Designing an antibody Fv against addiction module killer protein

The target is addiction module killer protein: MVVTFEKEYLRDLYEKGISPDKKHRFQPEIIKNYIRRIKTLEEADEIEDLFSINSLNYEILTGDKQGISSIRVNNQYRIEFTVTHQESEPVITVCNILELSNHYK

The starting Fv, numbered sequentially along each chain, is: VH: EVQLVQSGAEVKKPGSSVKVSCKASGGSSSRYQISWVRQAPGQGLEWMGGILPSIGFANYAQKFQGRVTITADESTSTAYMELSSLRSEDTAVYYCARFSIYEDSDKNSWGQGTLVTVSS VL: NFMLTQPHSVSESPGKTVTISCTRSSGSIEYNPVYWYQQRPGSAPTTVIYRNNERPSGVPDRFSGSIDSSSNSASLTISGLKTEDEADYYCQSKELGSFIWVFGGGTKLTVL

All structures and binding effects here are computed rather than measured.

Q: Light G97, in CDR-L3, hydrogen-bonds through its backbone to target T82 and N96. Give me a call on light G97N: keep, cut, or indifferent?

A: Cut; predicted binding worsens. Asparagine rests against target T82, and the backbone bonds to target T84 instead. Contacts also shift elsewhere, with heavy Y102 losing its hold on target K7 and its bond to target R11, so the change may reseat the whole Fv.

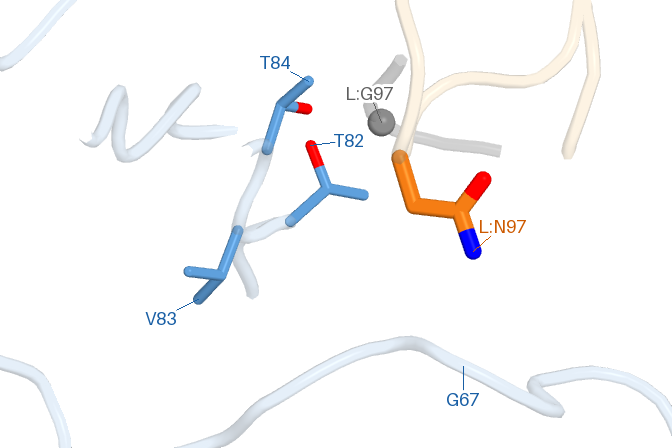
Light G97N near target T82 and T84, with the old binder overlaid on the new pose, the old residue gray, the new orange and the target blue. These views use one predicted model apiece and draw its polar contacts as dashes; the text follows the consensus of the predictions, so the two can differ.

Q: Heavy E103, in CDR-H3, forms a salt bridge with target K7 and pairs backbones with target E6, whose negative charge lies close to its own. If we introduce heavy E103S, should we expect the binder to improve?

A: Yes, improvement is expected, and this design becomes the incumbent. Serine keeps the backbone pairing and adds hydrogen bonds to the backbone and side chain of target E6. These bonds and the relief of charge repulsion probably outweigh the lost salt bridge.

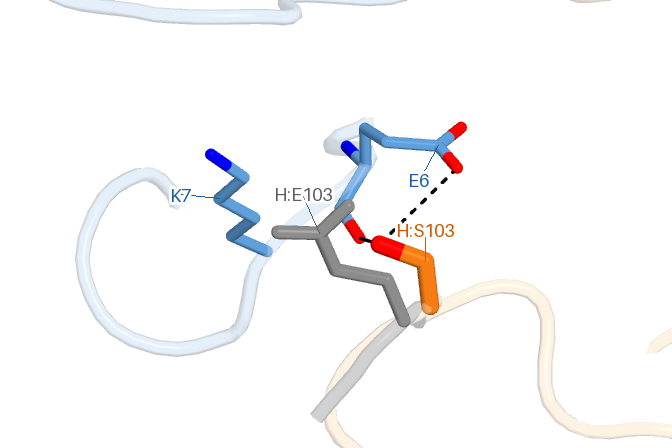
Heavy E103S beside target E6 and K7.

Q: Heavy F57, in CDR-H2, lies across target strand residues T84, Q86, I92 and V94. Is heavy F57L a predicted gain-of-affinity change?

A: No, it reduces predicted affinity. Leucine reaches only target Q86, while nearby heavy I55 and A58 lose their contacts with target V2 and Q86, respectively. Greasiness alone seems insufficient without the broad ring.

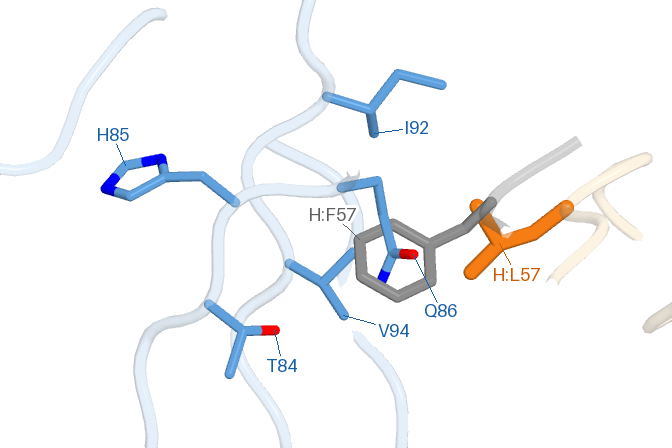
Heavy F57L among target T84, Q86, I92 and V94.

Q: In the incumbent, the backbone of light G97 bonds to target T84. I only have budget for designs predicted to improve binding. Does light G97S qualify?

A: It doesn't; modelled binding is about flat, so glycine stays. Serine preserves that bond and touches target T82, apparently fitting without adding much.

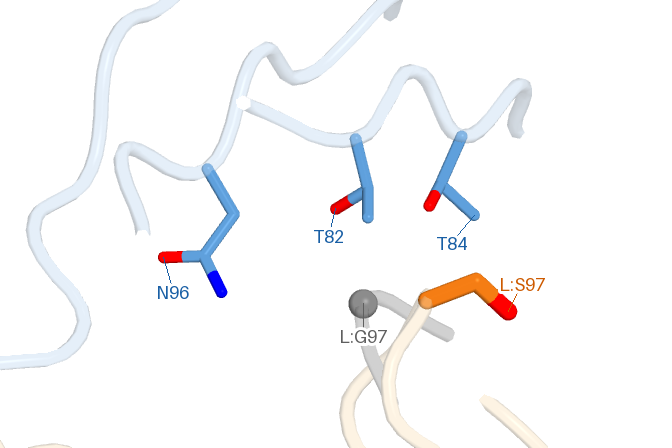
Light G97S near target T82, T84 and N96.

Q: Light K94, in CDR-L3, forms a salt bridge with target E6. Claim: the light K94Y design and the incumbent are predicted to bind about equally. True or false?

A: False; this design is predicted to bind far worse. It cannot be placed reliably on the target, so its contacts are unknown. Losing the positive partner for target E6 is a likely cause.

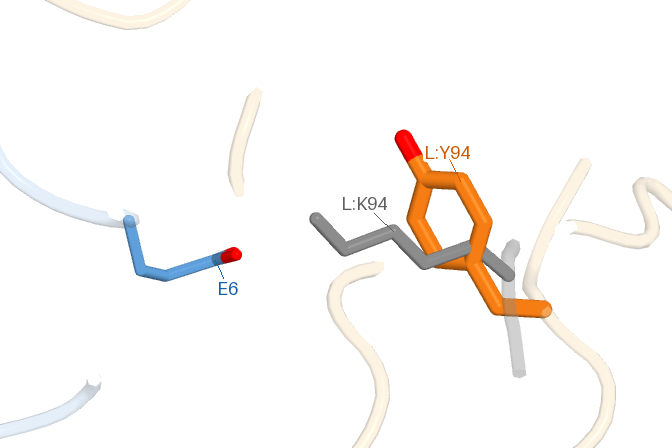
Light K94Y overlaid on the incumbent's pose beside target E6.

Q: A smaller, polar residue can also replace the lysine that pairs with target E6. Classify light K94N by prediction: affinity-enhancing, affinity-reducing, or neutral?

A: Strongly affinity-reducing, as computed. Again no dependable binding arrangement emerges. With both a bulky and a compact neutral replacement faring badly, the missing charge is a better explanation than size.

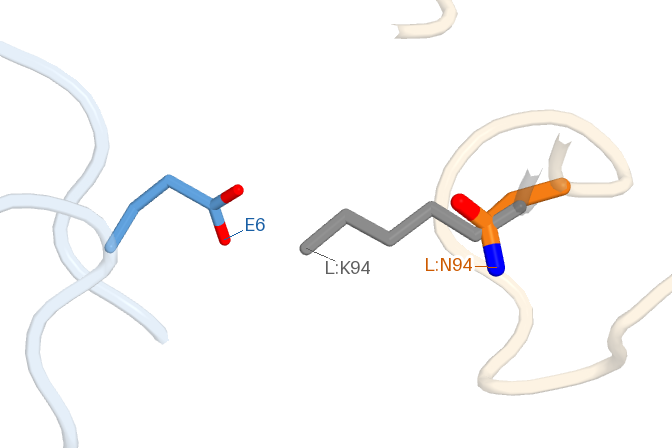
Light K94N overlaid on the incumbent's pose beside target E6.

Q: The ring of heavy F57 covers target T84, Q86, I92 and V94. What is your call on heavy F57S: keep, cut, or indifferent?

A: Cut; computed binding worsens. Serine only grazes target Q86. Heavy N59 takes over from heavy A58 in bonding to that residue, and light F99 loses touch with target V94. As with leucine, uncovering the hydrophobic patch is the probable cost.

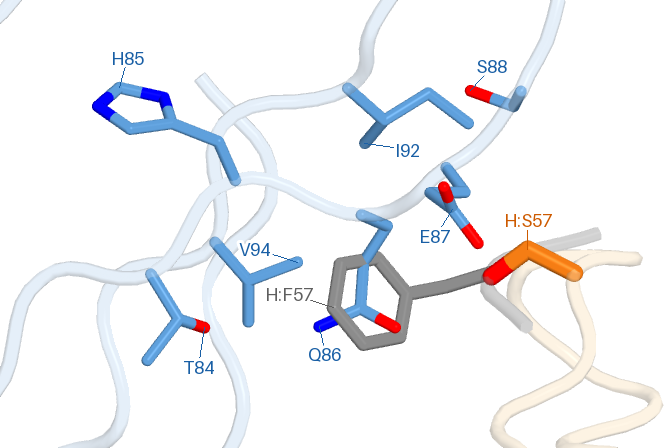
Heavy F57S among target T84, Q86, I92 and V94.

Q: Light S98, in CDR-L3, makes only glancing contact with target T84. Should we expect light S98Y to improve the binder?

A: Yes, expect an improvement; it joins heavy E103S in the incumbent. Tyrosine leans on target T82, and light G97 regains its backbone bond to target N96, although heavy S103 loses its bond to the target E6 side chain. The ring plausibly covers unused surface and steadies the loop.

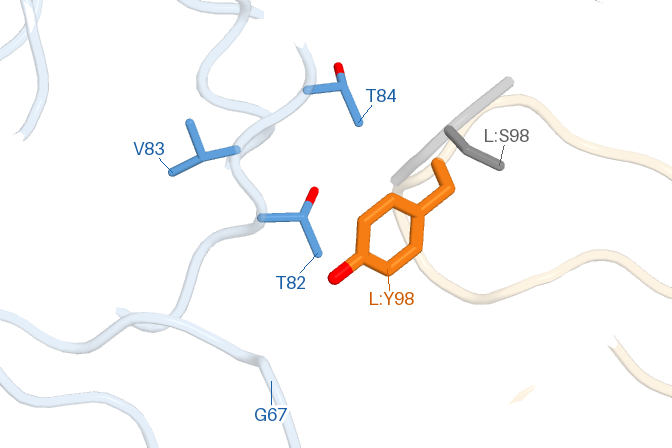
Light S98Y near target G67, T82 and T84.

Q: The backbone of light G97 now bonds to target T82 and N96. Is light G97H a predicted gain-of-affinity change?

A: No, modelled affinity falls. Histidine contacts target G67 and T82, but the backbone switches to target T84 and light Y98 comes off target T82. The added side chain appears to displace contacts worth more than its own.

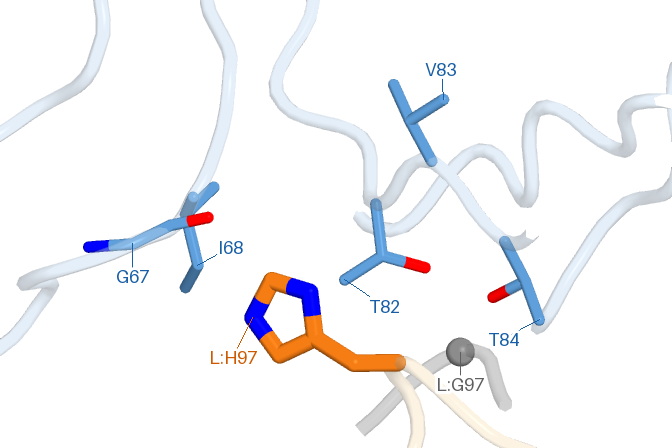
Light G97H near target G67, T82 and T84, with the old binder overlaid on the new pose.

Q: Heavy D104, in CDR-H3, touches target K7 and sits near the like charge of target E8. My budget covers only predicted gains in binding. Does heavy D104N qualify?

A: It doesn't; predicted binding drops sharply. No trustworthy pose remains, and the earlier contacts do not readily explain this, since removing repulsion ought to help. The charge may attract target K7 or support the loop's shape.

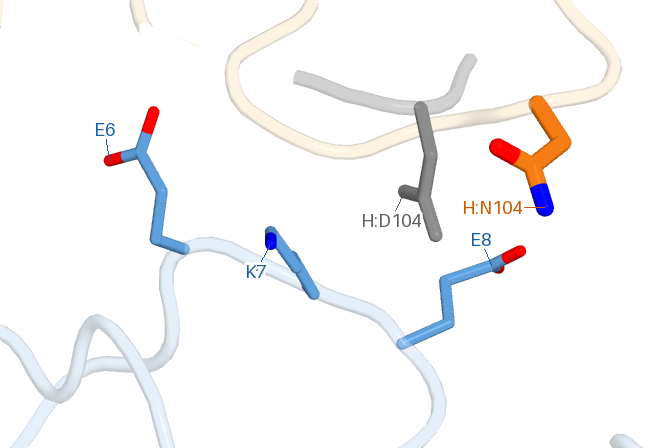
Heavy D104N overlaid on the incumbent's pose near target K7 and E8.

Q: Heavy Y102, in CDR-H3, nestles against target F5, K7 and E8 and hydrogen-bonds to target R11. Claim: heavy Y102F leaves predicted binding about equal to the incumbent's. True or false?

A: True, the predictions are about equal, and tyrosine stays. Phenylalanine keeps the ring contacts and touches target R11 without a hydrogen bond, suggesting that the hydroxyl contributes little.

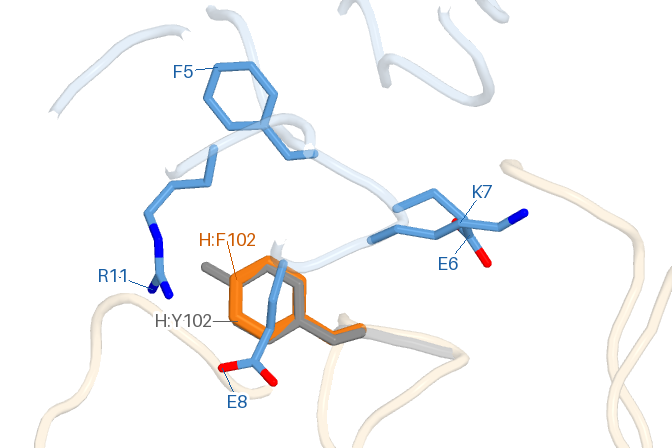
Heavy Y102F among target F5, K7, E8 and R11.

Q: Heavy S103 grips the backbone of target E6 through both its own backbone and its hydroxyl. Would you classify heavy S103Y as enhancing, reducing, or neutral for predicted affinity?

A: Affinity-reducing, by prediction. Tyrosine keeps the backbone pairing and lies against target E6 and K7, but the side-chain bond disappears, as does a bond from heavy G56 to target Q86. Serine's short reach seems to place a hydrogen bond that neither tyrosine nor glutamate supplies.

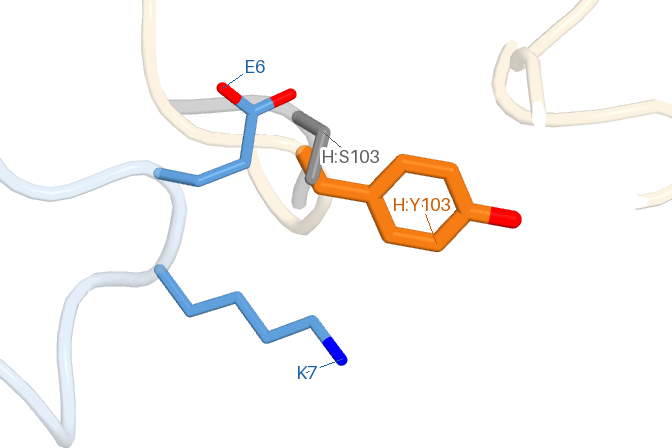
Heavy S103Y beside target E6 and K7.

Q: Light F99, in CDR-L3, rests on target V94 and N96. Give me a call on light F99N: keep, cut, or indifferent?

A: Cut; modelled binding worsens. Asparagine gives up both contacts and merely brushes target E6. It is probably too small and polar to cover this strand surface.

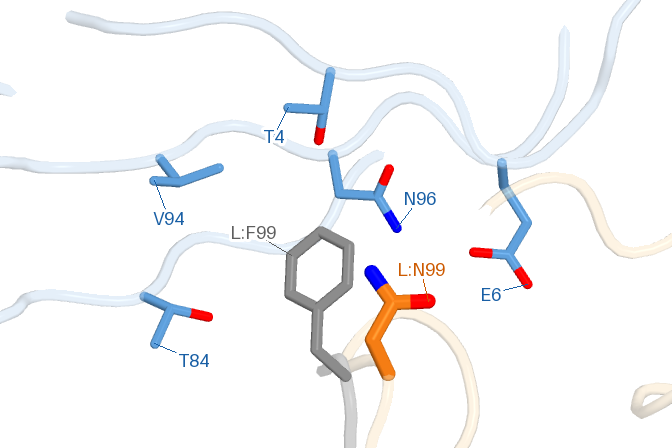
Light F99N near target E6, V94 and N96.

Q: Light G97 bonds to target T82 and N96 with its backbone alone. If we add just a methyl group with light G97A, should we expect improvement?

A: No, expect a decline. Alanine loses both bonds and scarcely reaches target T84, while light Y98 leaves target T82. Glycine may allow a loop shape that alanine, asparagine and histidine disturb. Serine's neutral result comes in a design already lacking those bonds.

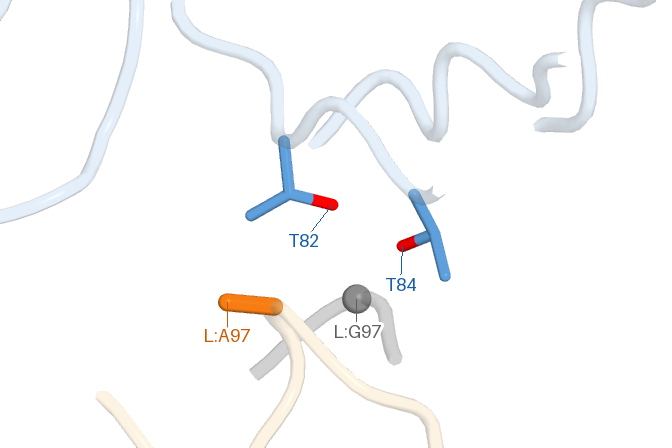
Light G97A near target T82 and T84, with the old binder overlaid on the new pose.

Q: Heavy Y102 contacts target F5, K7, E8 and R11. Is heavy Y102G a predicted gain-of-affinity change?

A: No, it greatly reduces computed affinity. The Fv has no convincing placement on the target. Since phenylalanine is tolerated, the ring is likely what matters, though glycine may also loosen the loop.

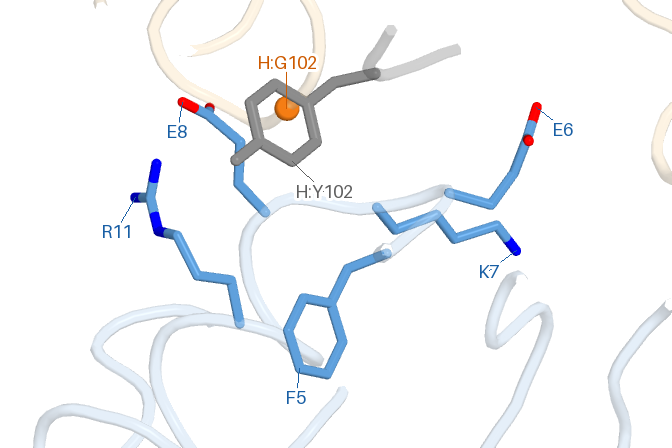
Heavy Y102G overlaid on the incumbent's pose among target F5, K7, E8 and R11.

Q: Heavy R31, in CDR-H1, forms a salt bridge with target E15 but presses against the positive target R11. I can fund only predicted improvements. Does heavy R31K qualify?

A: It qualifies; predicted binding goes up, and the change is kept. Lysine makes no consistent target contact. Elsewhere, heavy F57 gains contact with target H85 and heavy G56 loses its bond to target Q86. Withdrawing a positive charge from target R11 may be worth more than the salt bridge.

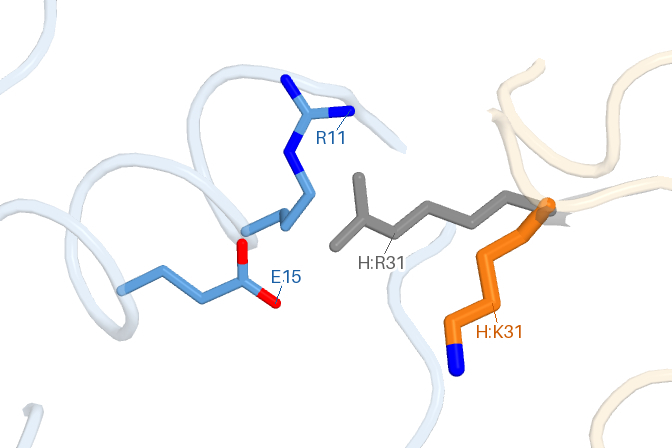
Heavy R31K near target R11 and E15.

The best design is heavy R31K + heavy E103S + light S98Y. It is predicted to bind far better than the start, with moderate confidence in its modelled interface.

Its sequence is: VH: EVQLVQSGAEVKKPGSSVKVSCKASGGSSSKYQISWVRQAPGQGLEWMGGILPSIGFANYAQKFQGRVTITADESTSTAYMELSSLRSEDTAVYYCARFSIYSDSDKNSWGQGTLVTVSS VL: NFMLTQPHSVSESPGKTVTISCTRSSGSIEYNPVYWYQQRPGSAPTTVIYRNNERPSGVPDRFSGSIDSSSNSASLTISGLKTEDEADYYCQSKELGYFIWVFGGGTKLTVL

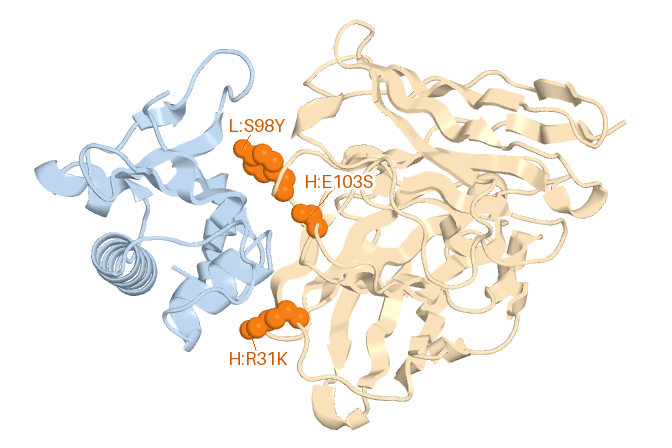
The final complex, with the target pale blue, the binder pale orange and the changed side chains as orange spheres.

Along the target stretch from F5 to R11, the predictions favor a positive light K94 opposite target E6, a small hydrogen-bonding serine at heavy 103, an aromatic ring at heavy 102 and aspartate at heavy 104. They also prefer lysine to arginine at heavy 31, perhaps because it stays clear of target R11.

On the target strands from T82 to N96, they favor aromatic rings at heavy 57, light 98 and light 99, with glycine at light 97 offering its backbone for hydrogen bonds. Shrinking heavy F57 or light F99, or putting tyrosine at heavy 103, lowers predicted binding, and no side chain tried at light 97 helps. Above all, the predictions argue against neutralizing light K94 or heavy D104, or stripping the ring from heavy 102.